# Mutations in a minibinder against a DUF2505 domain-containing protein

The target is a DUF2505 domain-containing protein, and the surface of interest spans several helices, parts of its strands and the neighboring loops. Aliphatic side chains, methionines and a phenylalanine lie there among polar and charged residues.

Target sequence: MPTPLKVTQQYDAPAAEVFALYNDRDFIQGRLDDSGALDPKVQAFEPTEDGVTIVTRQAIPASVLPSMVASMIQGDPATERTETWKADGEGYTADFLLTVKGAPATIKGTMSLVNAGPGSTLTVVGTAAVPIPLFGSKIEGVIAKQITELLAMEETYTRARLAG

Starting binder, 82 residues: MSILEEFEEIVEELVEEGNPKEALFALIIFAFFFRQAAYLGAFRYTKDNGKDEKVDKGEVSEELRKAFRIIRNMYEILKERR

Co-folded model of the target and the binder:
Amino acid sequence: MPTPLKVTQQYDAPAAEVFALYNDRDFIQGRLDDSGALDPKVQAFEPTEDGVTIVTRQAIPASVLPSMVASMIQGDPATERTETWKADGEGYTADFLLTVKGAPATIKGTMSLVNAGPGSTLTVVGTAAVPIPLFGSKIEGVIAKQITELLAMEETYTRARLAG
Amino acid sequence: MSILEEFEEIVEELVEEGNPKEALFALIIFAFFFRQAAYLGAFRYTKDNGKDEKVDKGEVSEELRKAFRIIRNMYEILKERR
Repeated sequence: MPTPLKVTQQYDAPAAEVFALYNDRDFIQGRLDDSGALDPKVQAFEPTEDGVTIVTRQAIPASVLPSMVASMIQGDPATERTETWKADGEGYTADFLLTVKGAPATIKGTMSLVNAGPGSTLTVVGTAAVPIPLFGSKIEGVIAKQITELLAMEETYTRARLAG
Repeated sequence: MSILEEFEEIVEELVEEGNPKEALFALIIFAFFFRQAAYLGAFRYTKDNGKDEKVDKGEVSEELRKAFRIIRNMYEILKERR
């Protein structure tokens, strides 16, 4: 059974102002850079009438891996994060997917950005799945913890841009 | 328990009970998530202490180097069993 994750972020600005940041390619690049992503790229940024599709990537260059590990993989190990945002009432929702090239790890779910009084709340609900016998659920737990920490850092980055 | 400590426990179990294919998958997964955890820890310490410094792009942190040594040792042990 995949490991569930649920994370919330709180903002002092309405959902539309937060989404305006998500719908800004420079903001997305900055958020990715701030996370410490290795070899980070915004692979796709495609605004639509009422949303945006965002694909970001990071990779570990094979040259920084032990040579025997590098010889067992094809190309640089990479993760890809896809967010497909759309308007939903006065707020916004997204499907998200994060995959790891070369390993059986899938993190997926939904995000909901809604007004909360004068501010807004982002709610991320999803699962981490690593279908490895005996060890998968423990690895899923570490992933869920790490994603929770990443999203907290993204919250801090976003708050700083809303204030300024 | 820190994410590093949880990672180390999983590595120890993989050495004892895992196989080379599972070890390879774990190495790839851990390389991404452990590296990011080490980076986030370093970034937060700098920010919390009032410093406006960022970790250099592409620089391997001490925690990341430690993680790769653990993963490499696990792989060597498991490869020897084959």

All structures and changes in binding described here are computed, not measured. Each design mutates the template, meaning the best binder up to that point. Residues belong to the binder unless identified as the target's.

## F30->Y + G58->Y

For F30->Y + G58->Y, the predicted outcome is essentially no change in affinity. The starting binder has no reliable placement on the target, and neither Y30 in helix 2 nor Y58 in helix 4 finds a consistent contact. The starting sequence remains the template.

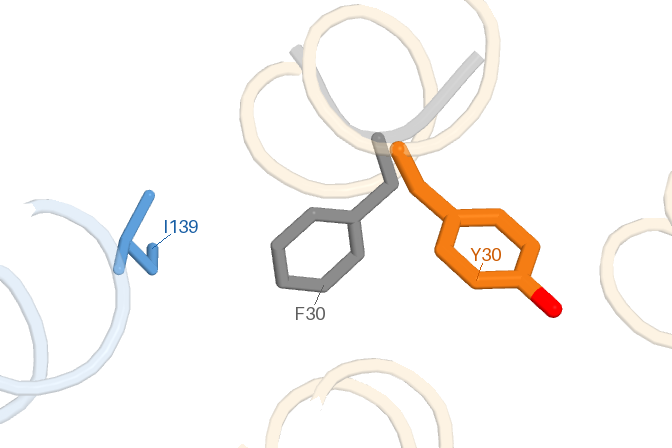
F30->Y near target I139, with the old side chain in gray, the new one in orange and target residues in blue. These views use one predicted model apiece and draw its polar contacts as dashes; a bond that most other predictions lack is treated as absent in the text.

## I10->W + Y39->N

In terms of binding the target, I10->W + Y39->N is predicted to make the binder inferior to the template. Helix 1 gains a bulky ring and helix 3 loses one. Neither binder is placed with confidence, so contacts cannot explain the decline. Both mutations are dropped.

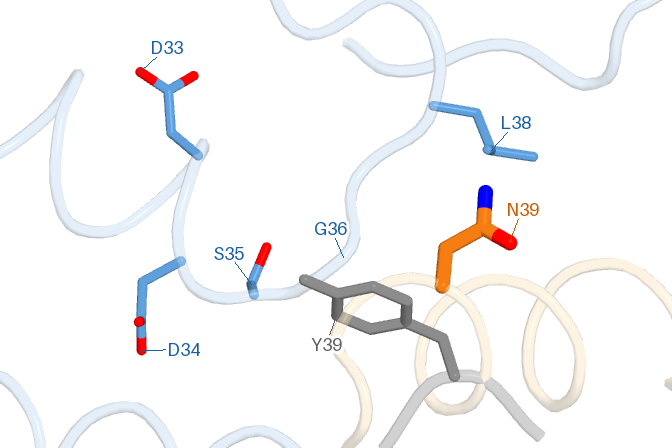
Y39->N with target D33, D34, S35, G36 and L38.

## F32->P + F33->M

Following F32->P + F33->M, the target is expected to be bound far better than by the template. The previously unplaced binder now has a defined interface. In the loop between helices 2 and 3, P32 rests against target A59, I60, P77, A78 and T79. M33 meets target T79 and Q146, with a backbone hydrogen bond to the latter.

Proline may fix the turn in a shape that fits, while flexible methionine may settle where a ring cannot, but their contributions are not separated. This design becomes the template.

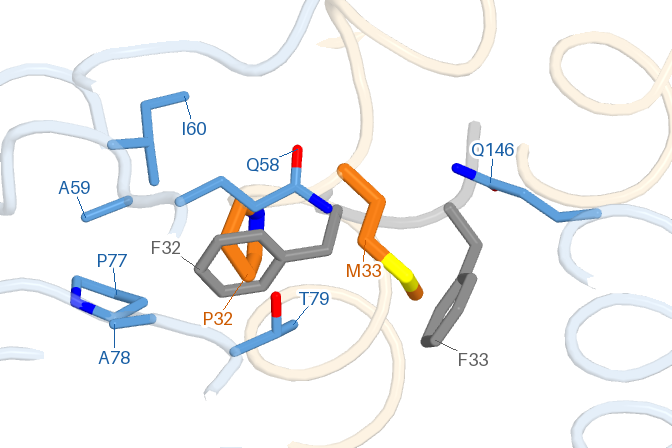
F32->P + F33->M with target Q58 to I60, P77 to T79 and Q146.

## E13->Q + F43->M

Should E13->Q + F43->M be made, recognition of the target is predicted to deteriorate. In helix 1, the salt bridge from E13 to target K138 gives way to a hydrogen bond. In helix 3, F43 covers target A152, M153 and T156, whereas M43 reaches only target M153. Losing the charge, the broad ring or both could account for the decline, although helix 2 contacts also rearrange. The template stands.

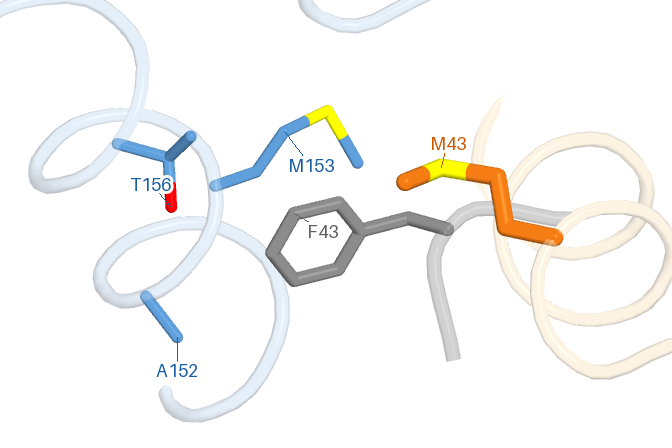
F43->M beside target A152, M153 and T156.

## A31->Y + A37->Y

With A31->Y + A37->Y, modelled binding deteriorates sharply versus the template. A31 in helix 2 nestles against target I60 and L65, while Y31 meets target L38, I60 and V64. Position 37 in helix 3 only grazes target Q146 either way. Elsewhere, some contacts form, but L24 loses target M68 and F25 loses target M72, suggesting that the added bulk disturbs the seating of helix 2. Neither mutation is kept.

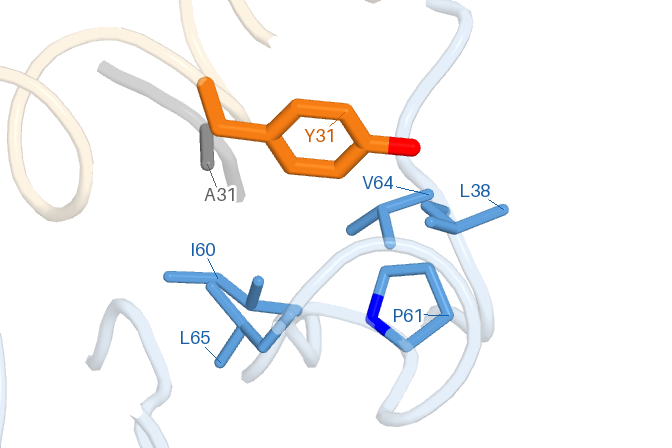
A31->Y among target L38, I60, P61, V64 and L65.

## E17->K + L27->R

For E17->K + L27->R, the predicted outcome is a large loss of affinity. In the template, E17 in helix 1 merely brushes target F135, while L27 in helix 2 lies against target L65 and P66. The mutant cannot be placed reliably. Forcing a charged arginine onto a nonpolar patch is a plausible cause, though the charge reversal at 17 may contribute. The pair is discarded.

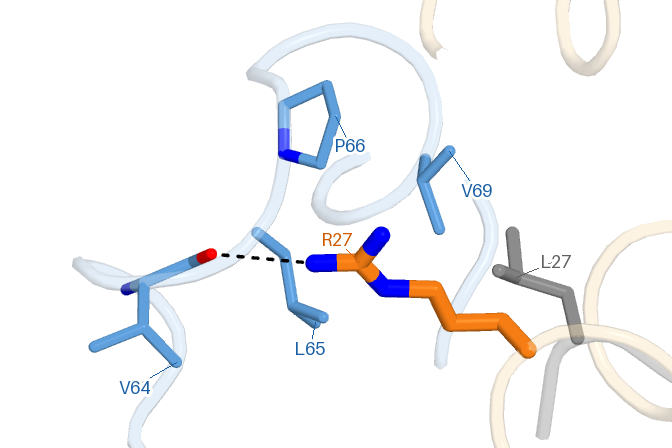
L27->R with target V64, L65, P66 and V69.

## L14->Y + E53->R

In terms of predicted binding, L14->Y + E53->R makes the binder far inferior to the template. L14 in helix 1 touches target F135. Y14 keeps that contact, adds target L134 and K138, and hydrogen bonds to the backbone of target L134. However, loop residue 53 loses its contact with target T156, and helix 2 gives up contacts with target M68 and M72. These losses may outweigh the gains, but the contacts do not clearly explain so large a drop. The template is unchanged.

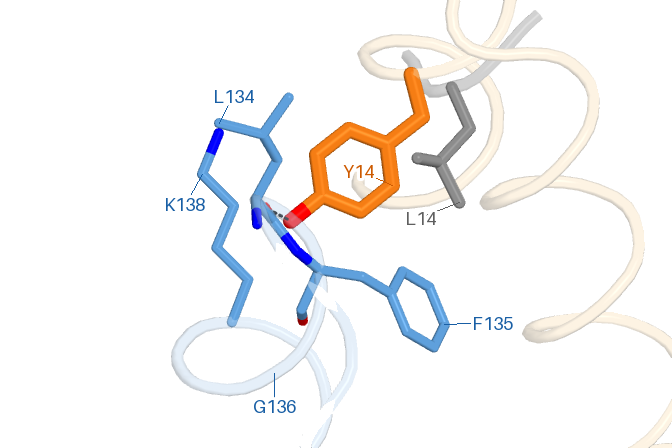
L14->Y beside target L134, F135, G136 and K138.

## I29->P + A37->K

Following I29->P + A37->K, the target is expected to be bound far worse than by the template. I29 in helix 2 sits among target A103, A105, I139 and I143, whereas A37 hardly reaches target Q146. The mutant has no dependable binding position. Proline probably both removes hydrophobic packing and distorts the helix, though an effect of the lysine cannot be excluded. Both are dropped.

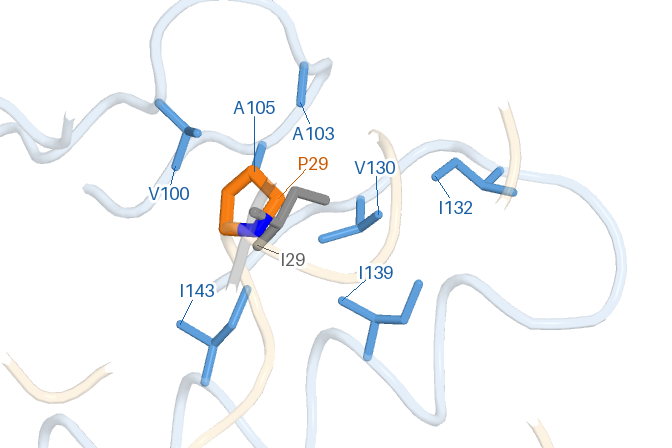
I29->P, laid onto the template's pose, with target V100, A103, A105, V130, I132, I139 and I143.

## I29->S + A37->L

Should I29->S + A37->L be made, modelled recognition of the target deteriorates severely. Again no reliable complex emerges. Serine is small and polar, and presumably cannot replace isoleucine against target A103, A105, I139 and I143. A need for nonpolar bulk fits both substitutions at 29, but each comes with a larger residue at 37, so crowding there is also possible. The template stays.

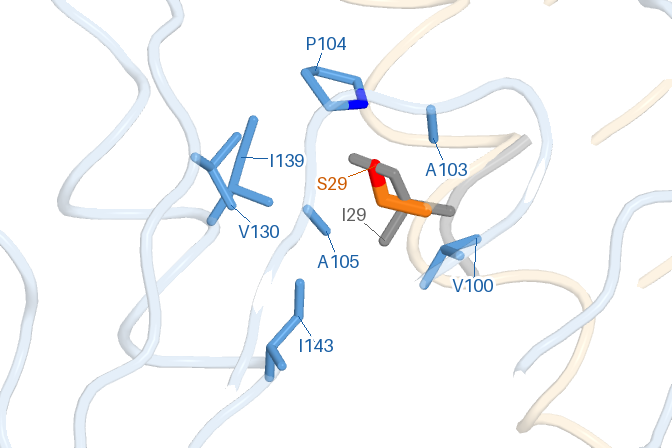
I29->S among target V100, A103, P104, A105, V130, I139 and I143.

## L24->M + L40->I

With L24->M + L40->I, predicted binding improves over the template. In helix 2, L24 contacts target P66, M68 and M72, and M24 exchanges the proline for target V69, which L27 now also reaches. In helix 3, I40 keeps target Q146, E149 and M153 but not L150. E22 and F25 lose contact with target I132.

Both mutations preserve hydrophobic character, and methionine may conform better to the target's methionine-bearing helix, although neither is tested alone. This design is the new template.

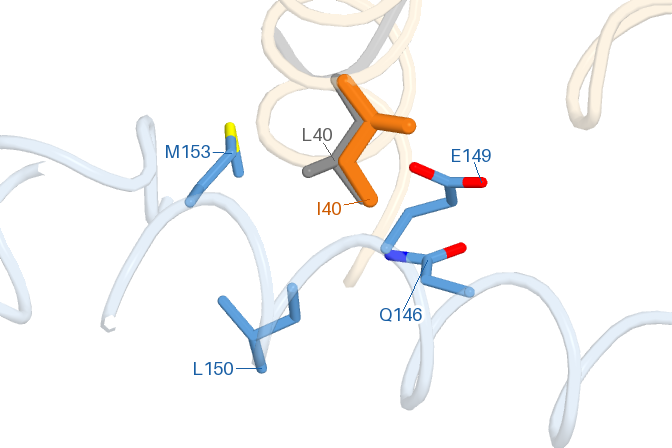
L40->I with target Q146, E149, L150 and M153.

## A26->V + R35->H

For A26->V + R35->H, the computed outcome is a large loss of affinity. In helix 2, V26 presses on target I139, which A26 only skims. In helix 3, H35 retains the arginine's hydrogen bond to the backbone of target G36 and its contact with target L38. These local contacts do not explain the loss. A subtle reseating might, since I10, F25 and L27 lose target V142, M72 and P66, respectively. Neither mutation is retained.

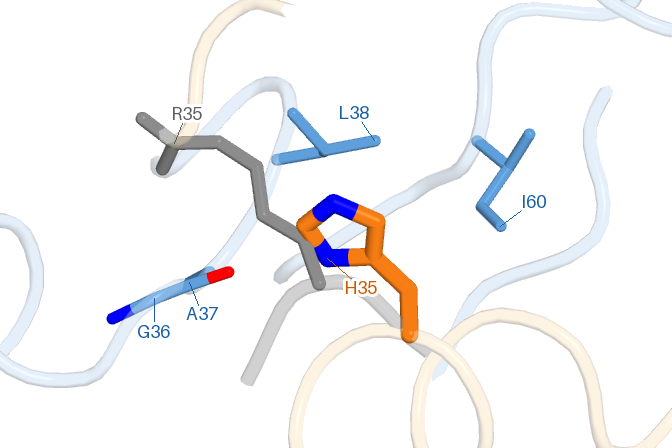
R35->H near target G36, A37, L38 and I60.

## I10->Y + R44->K

In terms of binding the target, I10->Y + R44->K is expected to leave the binder far inferior to the template. I10 in helix 1 fits against target K138, I139 and V142, and R44 in helix 3 forms a salt bridge with target E149. The mutant has no well-defined placement. Tyrosine, like tryptophan earlier, may be too large at 10, and lysine keeps the charge at 44 but may lack the reach. The template is kept.

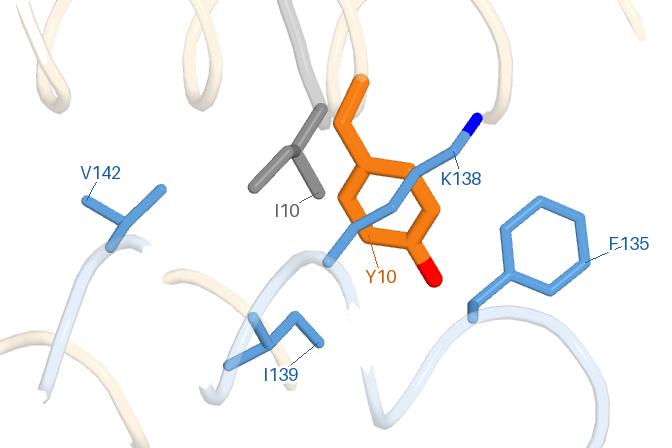
I10->Y, superimposed on the template's pose, with target F135, K138, I139 and V142.

## F25->L + F30->Q

Following F25->L + F30->Q, the target is predicted to be bound better than by the template. Both positions lie in helix 2. Residue 25 keeps target M72 and trades target A103 and P104 for I132 and F135. Residue 30 gives up packing against target I139, V142 and I143 for a hydrogen bond to target Q146. Elsewhere, F7 gains target I139 and E22 gains target L134 and F135, while a few other contacts lapse.

The smaller side chains may let the binder settle toward the target's hydrophobic loop, with glutamine supplying a polar partner. The gain belongs to the pair, which is carried forward in the template.

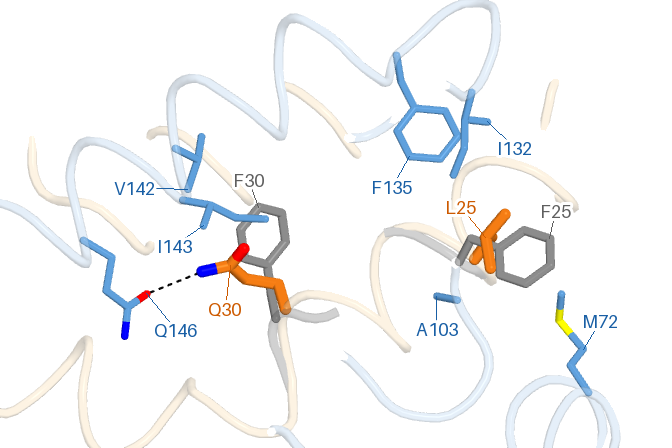
F25->L + F30->Q with target M72, A103, I132, F135, V142, I143 and Q146.

## E22->Q + R35->P

Should E22->Q + R35->P be made, recognition of the target is expected to deteriorate greatly. E22 in helix 2 rests on target L134 and F135. R35 hydrogen bonds to the backbone of target G36 and A37 and lies against target G36 and L38. The mutant cannot be positioned with confidence. Proline cannot donate those hydrogen bonds, a likely cost, though neutralizing E22 may also matter. Both mutations are dropped.

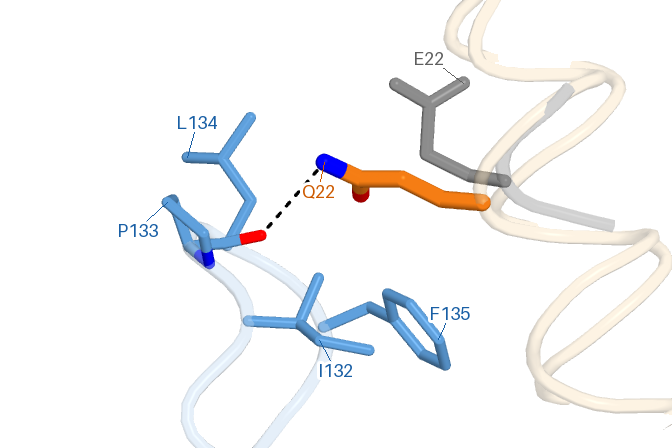
E22->Q beside target I132, P133, L134 and F135.

## Q30->F + R35->P

With Q30->F + R35->P, computed binding deteriorates steeply versus the template. The restored F30 touches target V142 but lacks the hydrogen bond to target Q146. P35 meets target G36 and A37 without bonding to their backbone. The binder shifts, making some new contacts while F7 loses target I139 and E22 loses target L134. Both designs containing P35 fare far worse, which implicates it without isolating it. The template is retained.

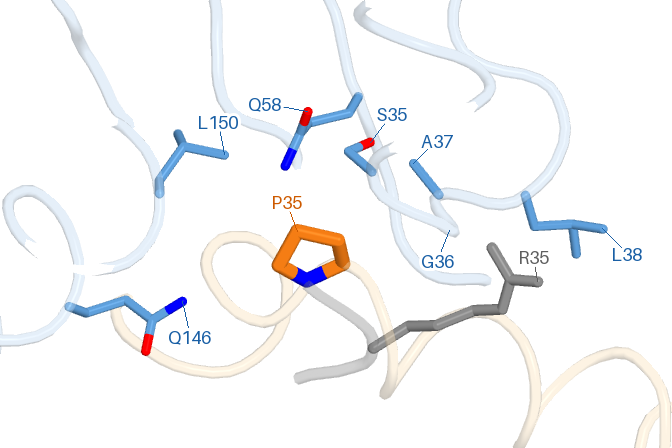
R35->P with target S35 to L38, Q58, Q146 and L150.

## The resulting binder

The best design overall carries L24->M + F25->L + F30->Q + F32->P + F33->M + L40->I. It is predicted to bind far better than the starting binder, and its interface is modelled with confidence.

Final sequence: MSILEEFEEIVEELVEEGNPKEAMLALIIQAPMFRQAAYIGAFRYTKDNGKDEKVDKGEVSEELRKAFRIIRNMYEILKERR

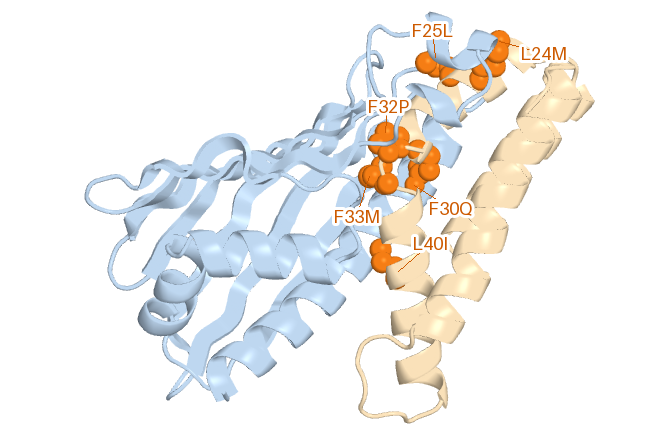
The whole final complex, with the target in pale blue, the binder in pale orange and side chains that differ from the start as orange spheres.

## What the target wants from a binder

The predictions favor a largely aliphatic helix 2 at the center of the interface. M24, L27 and I28 cover the target's nonpolar patch between L65 and I73, L25 and A26 meet target F135, and I29 contacts target V100 and A103. In the following turn, the proline and methionine pair at 32 and 33 brings the largest predicted gain.

Polar side chains appear to suit positions where they have a partner: Q30 and Q36 with target Q146, R35 with the backbone of target G36 and A37, and E6, E13 and R44 with target K145, K138 and E149, respectively. Hydrophobic I10 and L14 in helix 1, and I40 and aromatic F43 in helix 3, extend the interface. Helix 4 adds I71, M74, Y75 and L78 around target L65 and P66, though these positions are untested.

The predictions disfavor designs with aromatic residues at 10, 14 or 31, larger residues in place of alanine at 26 or 37, a charge at 27, proline or serine at 29, or histidine or proline at 35. Because every mutation is made as part of a pair, these preferences for individual positions remain inferences.